User: The target is a DUF559 domain-containing protein from Bacillus.

Target sequence: MDSKEKESISEAESFYISTLEISRRLDNDHKDILKKVRLIAERMLISLNSPNEFIKTSFYINSQNKQQKMYVVSREVVLELLKTCTRKNYIKATQMLDYMSDNDKERYMPKTFSENQFITLMKKLMPSIKVEPQYRVLNYFVDLFIPELKIFIEYDEEYHKRNSVAINDNHRQNGILDHINDKDMMFIRVNNSNMYKILRKLVFLTELKKINSQLFLKRKEWFFD

Starting nanobody, numbered sequentially: QVQLQESGGGLVQAGGSLRLSCAASGRISFNRIAAWFRQTPGKEREFVAAIMWIDGYTLYADSVKGRLTISRGNAKNTVSLQMNVLKPDDTAVYYCAARLYVGGTSTTYWGQGTQVTVSS

Predicted complex (target, then binder):
């Protein structure tokens, strides 16, 4: 049974959403949402007892006519909360679309089965390989980074091969590569049609580096046949 | 203990051909990756060619593409390097290397090397 909220909740601020509303949309206990927000505050070095741009302490009246604490949180905190959602909680994540920009929706929405399958197969075939999913570079996130190989991987859904999306992706990728300024860094696009071929080449590269750790090859032509 | 043994090295004129072979001891079949490396005195060992055993996919250094061909040998315990249109720059000791899955683990093995000398 939900506690009844009173209109004493402050809505004059530019903050985006209360923890009570987050609890309702994600179908999570409000106590658990409060705990997550406190953990995020610790990680972001935010004092909850002082004014700040991210988290404001607020209150509501429960069904027993008692004042209870809640938080009103910024878009940045909502994005941190969504990182705790599993990919199987897609429906819950869609309930938060109002608080995500179009760029955030593209980056933070759960990926399709094919991305997870690629990562799962890669780890099965190369169990010691370290990968960094959702790697931040500049103002962007890259789908997967493999540091040992200096390879960025982006999952290219076939439905999104529109001219405007492709042009923006190339500009972004070139900007990232220019910023890093390492001629050995490269981007590889993975889709359902090339996924197995790319996996085999990654395994091959990884095994060759175990034979000779100094091995570095001109890999761009190798991956594109 | 698995040992790799190279054969087929020697002296050849520029433009000539040689075929190197590498055999694994102990009736051990190649089963992951086999590769050829080469080394000249005073330089680091450099990659030449590699083959993924399960499907025969190959990779070559740019300097040897189109002239050298790695292949699985007739016997499952052998790998070959066919060397055509040889140049003096190809003069080196050629080493066989492999990643082999044996007894539940994957380990790296190196051969002792075979000398290839290409005279002008």
């Amino acid at each position: 049974m939900d506690s009844k909220e009173k209109e004493s909740i402050s809505e004059a601020e530019s903050f985006y959403i209360s923890t009570l509303e987050i609890s309702r949309r994600l179908d999570n206990d409000h106590k658990d949402i409060l705990k997550k927000v406190r953990l995020i505050a610790e990680r972001m070095l935010i004092s909850l007892n002082s004014p700040n741009e991210f988290i404001k302490t607020s209150f509501y009246i429960n069904s027993q006519n008692k004042q209870q604490k809640m938080y009103v949180v910024s878009r940045e905190v909502v994005l941190e909360l969504l990182k705790t959602c599993t990919r199987k909680n897609y429906i819950k994540a869609t309930q938060m679309l109002d608080y995500m920009s179009d760029n955030d929706k593209e980056r933070y929405m759960p990926k399709t089965f094919s991305e997870n399958q690629f990562i799962t197969l890669m780890k099965k075939l190369m169990p010691s390989i370290k990968v960094e999913p959702q790697y931040r570079v500049l103002n962007y996130f890259v789908d997967l980074f493999i540091p040992e190989l200096k390879i960025f991987i982006e999952y290219d859904e076939e439905y999104h091969k529109r001219n405007s999306v492709a042009i923006n992706d190339n500009h972004r990728q070139n900007g990232i590569l220019d910023h890093i300024n390492d001629k050995d860094m490269m981007f590889i696009r993975v889709n359902n049609s090339n996924m197995y071929k790319i996996l085999r080449k990654l395994v091959f590269l990884t095994e060759l580096k175990k034979i000779n750790s100094q091995l570095f090859l001109k890999r761009k032509e190798w991956f594109f046949d | 203990q698995v040992q790799l043994q190279e054969s087929g090295g020697g002296l050849v004129q520029a433009g000539g051909s040689l075929r190197l072979s590498c055999a694994a001891s102990g009736r051990i079949s190649f089963n992951r990756i086999a590769a050829w490396f080469r080394q000249t005195p005073g330089k680091e060992r450099e990659f030449v060619a590699a083959i993924m055993w399960i499907d025969g996919y190959t990779l070559y250094a740019d300097s040897v593409k189109g002239r050298l061909t790695i292949s699985r040998g007739n016997a499952k315990n052998t790998v070959s390097l066919q060397m055509n249109v040889l140049k003096p720059d190809d003069t080196a000791v050629y080493y066989c290397a492999a990643r082999l899955y044996v007894g539940g683990t994957s380990t790296t093995y190196w051969g002792q090397g075979t000398q290839v000398t290409v005279s002008s």

All structures and binding effects here are computed, not measured.

Is the interaction likely to be reinforced by the binder mutations I33R and Y57L?

Advisor: No, likely undermined severely. In the parent sequence, I33 in CDR1 rests against the target's F204 and E207, and Y57 in CDR2 against K201 and F204. The variant has no reliable pose. A charged arginine may suit the greasy F204 surface poorly, though either mutation could be responsible.

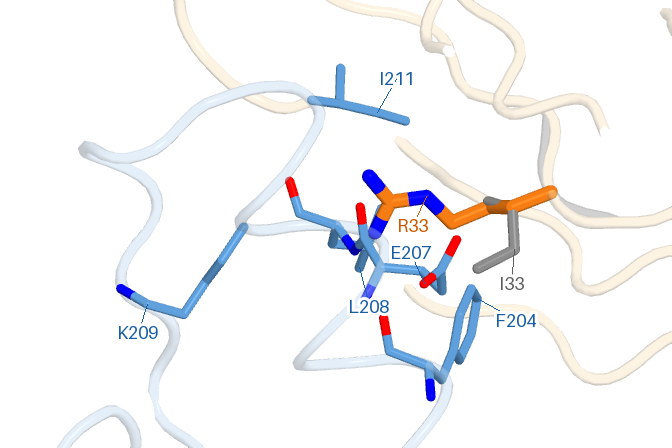
I33R overlaid on the parent pose near target F204 and E207, with the old side chain gray, the new orange and target residues blue. These views use one predicted model apiece and draw its polar contacts as dashes; a bond that most other predictions lack is treated as absent in the text.

User: Are D55V and R99K predicted to weaken or strengthen the association?

Advisor: To weaken it greatly. D55 in CDR2 forms a salt bridge with the target's R200. R99 in CDR3 forms one with E207 and lies against K210 and I211. No dependable pose emerges. Valine cannot pair with a charge, and lysine may be too short to replace arginine.

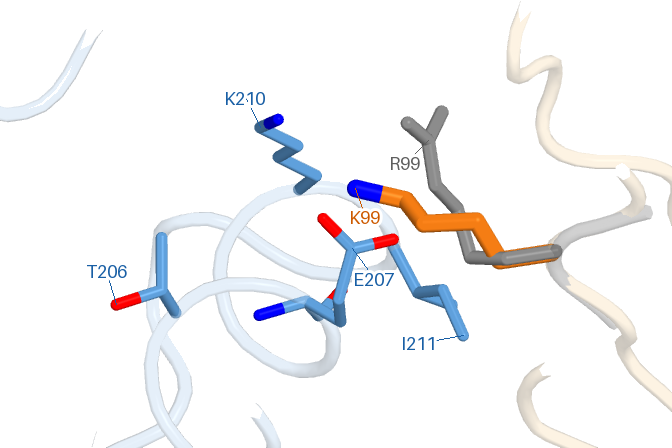
R99K overlaid on the parent pose near target E207, K210 and I211.

User: Tag the prediction for R99W with S106Q: better, worse or tie.

Advisor: Much worse, with no convincing placement. Tryptophan cannot keep R99's salt bridge to the target's E207. S106, also in CDR3, only grazes E207, so the lost charge is the likelier cause.

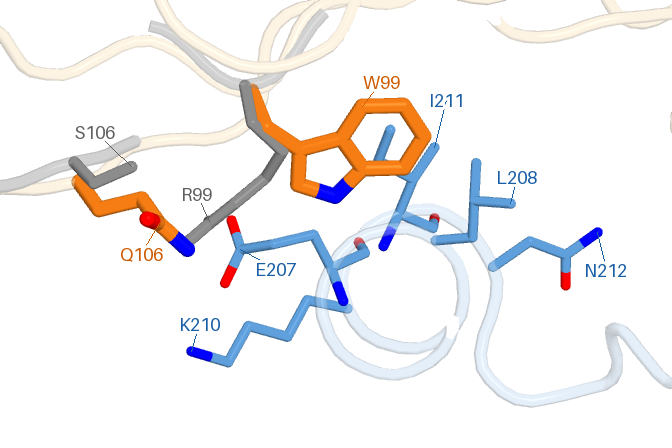
R99W and S106Q overlaid on the parent pose near target E207, K210 and I211.

User: Are R32A and A98V likely to reinforce the interaction?

Advisor: No, likely to undermine it, and the pose becomes uncertain. Alanine removes the salt bridge from R32 in CDR1 to the target's E207, which may matter more than changing A98, a CDR3 residue that just brushes I211.

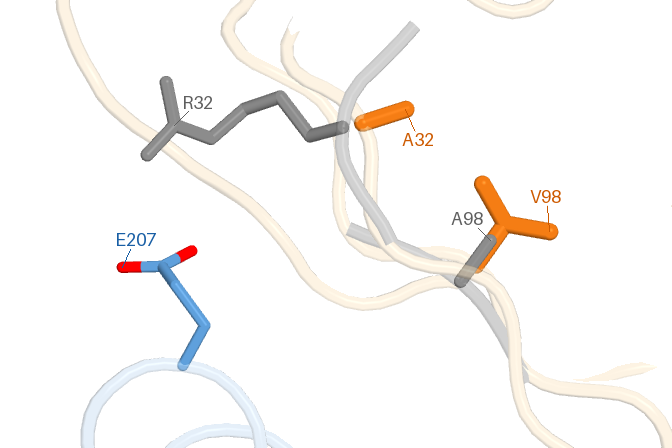
R32A and A98V overlaid on the parent pose near target E207.

User: Should we expect A97S with R99K to weaken or strengthen the association?

Advisor: Expect it to weaken sharply, without a trustworthy pose. A97 in CDR3 hardly reaches the target's I211. Both variants carrying R99K fare badly, suggesting that charge alone cannot replace arginine beside E207, although neither isolates that mutation.

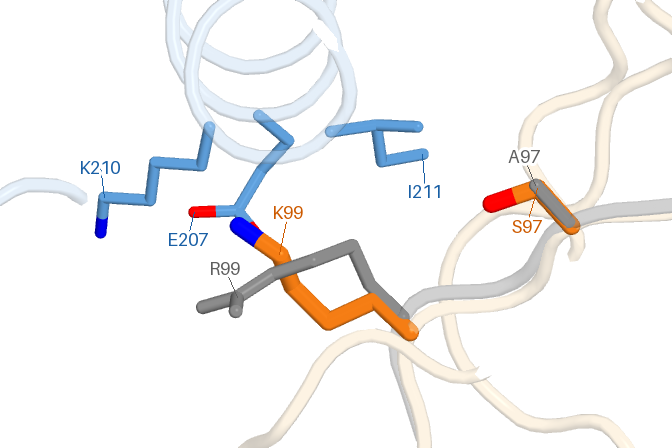
R99K and A97S overlaid on the parent pose near target E207, K210 and I211.

User: Is I33V with Y57D predicted to be better, worse or a tie?

Advisor: Far better, and this becomes the parent sequence. V33 keeps the target's F204 and E207 and adds L208. Where tyrosine only leaned on K201, D57 forms a salt bridge with it, still touches F204, and packs against and hydrogen-bonds to W222. Elsewhere, the binder's A97 settles against I211, and R99 no longer crowds the like-charged K210. Charge pairing and a snugger hydrophobic fit could both contribute.

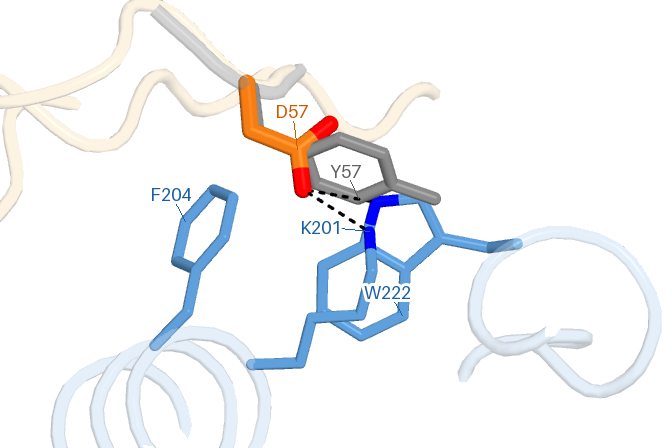
Y57D near target K201, F204 and W222, with the old binder overlaid on the new pose.

User: Is the interaction likely to be reinforced by N31Q and L59F?

Advisor: No, likely undermined. In CDR1, Q31 trades a faint contact with the target's S47 for a hydrogen bond to S50. In CDR2, F59 keeps leucine's contacts with F204, L217 and W222 and adds R219. But the binder's D57 loses W222, and S106 loses a hydrogen bond to E207. The larger ring may disturb its neighbors.

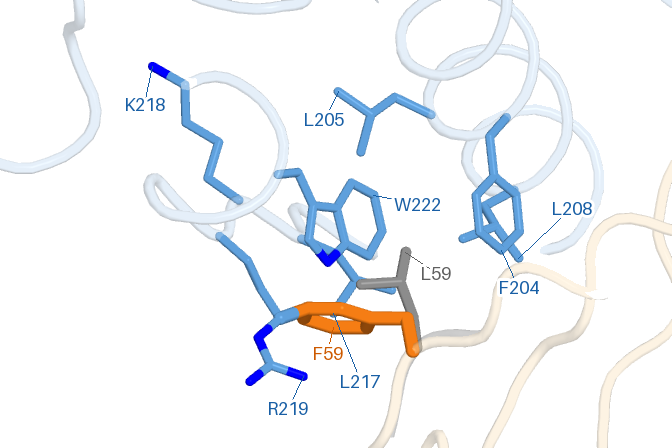
L59F near target F204, L217, R219 and W222.

User: Does the D57Y, L59P variant weaken or strengthen the predicted association?

Advisor: It weakens it, and the binder docks differently. Y57 lies against the target's R200, K201 and F204, but gives up the salt bridge and W222. P59 retains only F204, losing L217 and W222. Either loss could matter, and proline may also distort the backbone.

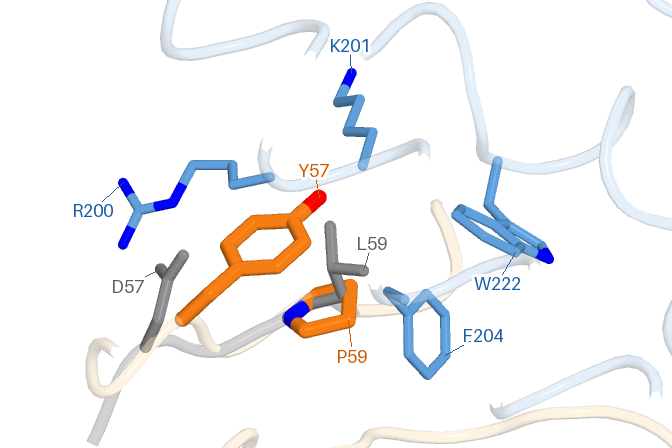
D57Y and L59P near target R200, K201, F204 and W222, with the old binder overlaid on the new pose.

User: How would you tag the prediction for D55N with L59F?

Advisor: Worse. Neutral N55 loses the salt bridge to the target's R200, and F59 exchanges L217 for F223. The pose shifts: the binder's D57 switches from K201 to R200, and V33 leaves L208. Apparently one aspartate cannot serve both positive residues, though L59F may share the blame.

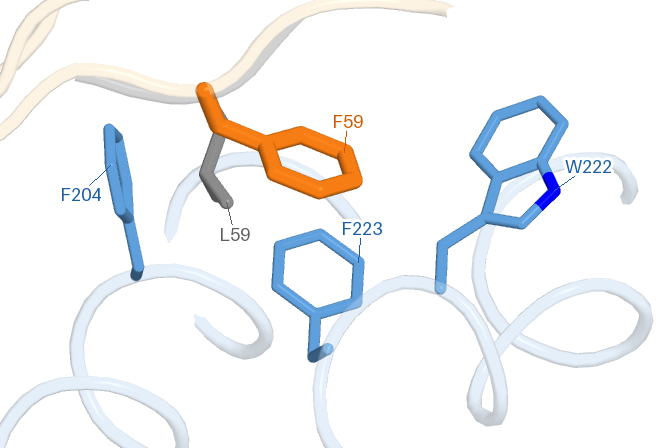
L59F near target F204, W222 and F223, with the old binder overlaid on the new pose.

User: Are A50L and Y101Q likely to reinforce the interaction?

Advisor: No, likely to undermine it badly, leaving no credible pose. A50 in CDR2 fits against the target's F204 and L208, where leucine may be too bulky. Y101 in CDR3 only skims S50 and P51, making it the less obvious suspect.

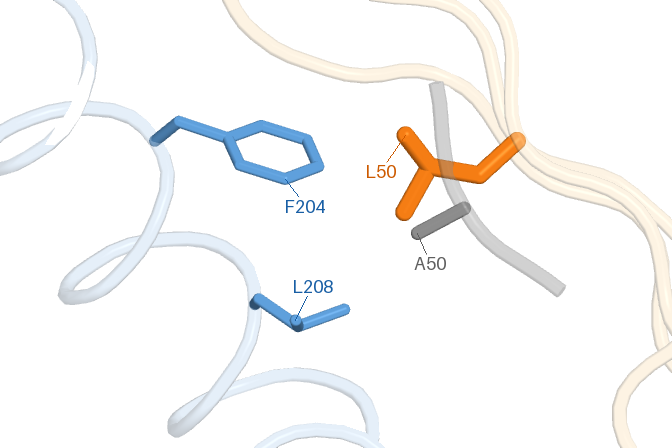
A50L near target F204 and L208.

User: Are I54S and Y101R expected to weaken or strengthen the association?

Advisor: To strengthen it, and both carry forward into the parent sequence. I54 in CDR2 rested on the target's L45 and Y101 skimmed S50 and P51, but neither replacement makes a lasting contact. The binder's D57 even loses its hydrogen bond to W222, and R99 is near K210 again. The contacts do not explain this gain.

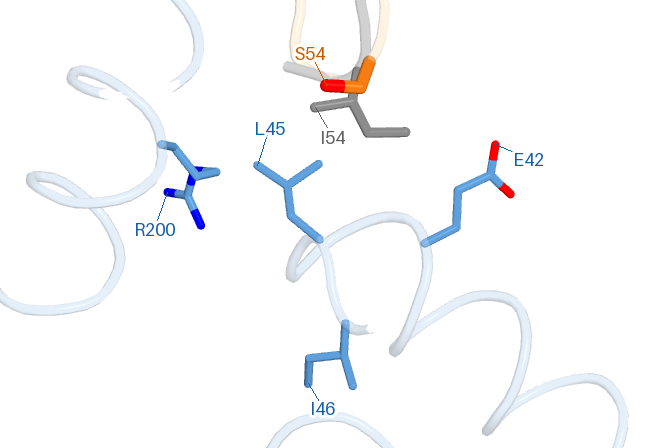
I54S near target E42, L45, I46 and R200.

User: Tag the computed result for A98F with T108S.

Advisor: About a tie, so the parent sequence stays. F98 loses alanine's faint contact with the target's I211. In CDR3, S108 packs against I211 as threonine did and adds a hydrogen bond to the K210 backbone, with no evident net benefit.

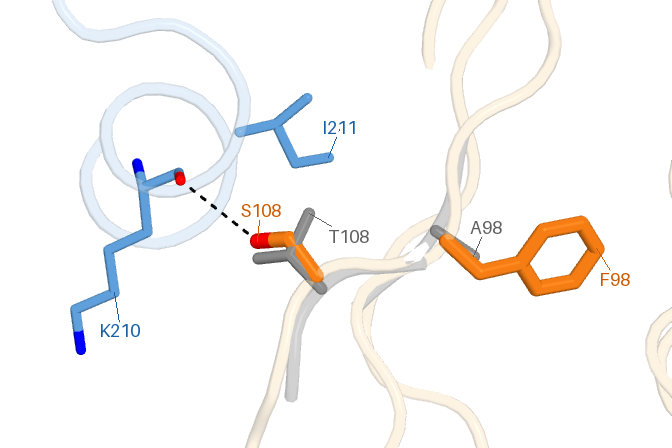
T108S and A98F near target K210 and I211.

User: Is the interaction likely to be reinforced by R32Y and L59A?

Advisor: No, likely undermined, with a shifted pose. Y32 still touches the target's E207 but cannot form arginine's salt bridge. Little A59 keeps W222 but no longer reaches F204 or L217. Both losses plausibly count.

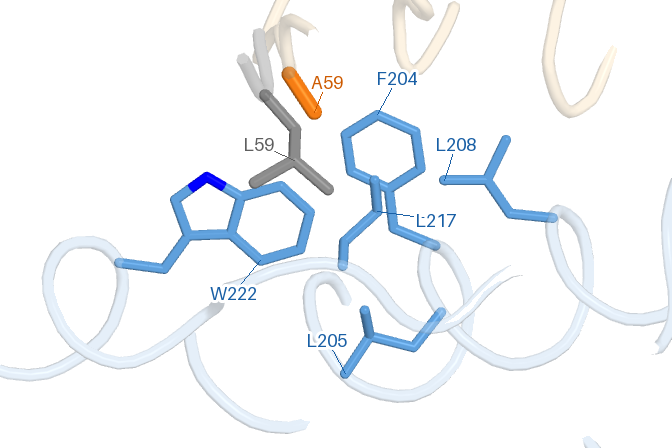
L59A near target F204, L217 and W222.

User: Do V33L and T58S weaken or strengthen the modelled association?

Advisor: Neither appreciably, so they are not kept. L33 touches the target's F204, E207 and L208, just as valine does. In CDR2, S58 preserves threonine's hydrogen bond to W222, which comes from the binder's backbone and so probably tolerates a similar side chain.

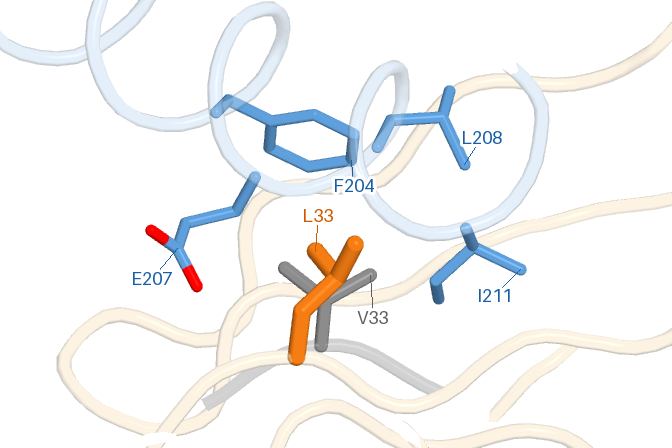
V33L near target F204, E207 and L208.

User: Which design is best overall, and what does this target want?

Advisor: The design from step 11, carrying I33V, I54S, Y57D and Y101R, is predicted to bind far better than the start, with a confidently modelled interface.

Final sequence: QVQLQESGGGLVQAGGSLRLSCAASGRISFNRVAAWFRQTPGKEREFVAAIMWSDGDTLYADSVKGRLTISRGNAKNTVSLQMNVLKPDDTAVYYCAARLRVGGTSTTYWGQGTQVTVSS

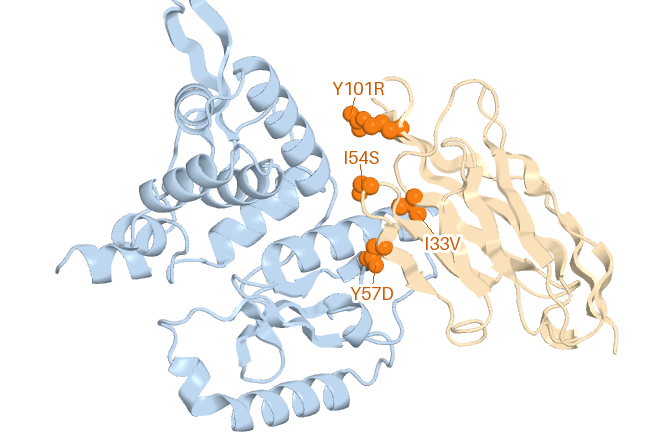
The final complex, with the target pale blue, the binder pale orange and side chains that differ from the start as orange spheres.

The predictions favor hydrophobic packing flanked by complementary charges, although paired mutations leave individual contributions uncertain. Around the target's F204 and L208, they favor valine or leucine at binder position 33, a small alanine at 50, M52, and leucine at 59, which also reaches L217 and W222. The binder's F37, A97, T108 and W110 cover I211, while F47 meets L215.

For the charges, they favor binder arginines at 32 and 99 facing the target's E207, and aspartates at 55 and 57 facing R200 and K201. The framework's D62 also pairs with the target's R219.

They argue against removing the CDR salt bridges, even by swapping R99 for lysine, and against arginine at 33, added bulk at 50, and phenylalanine, proline or alanine at 59.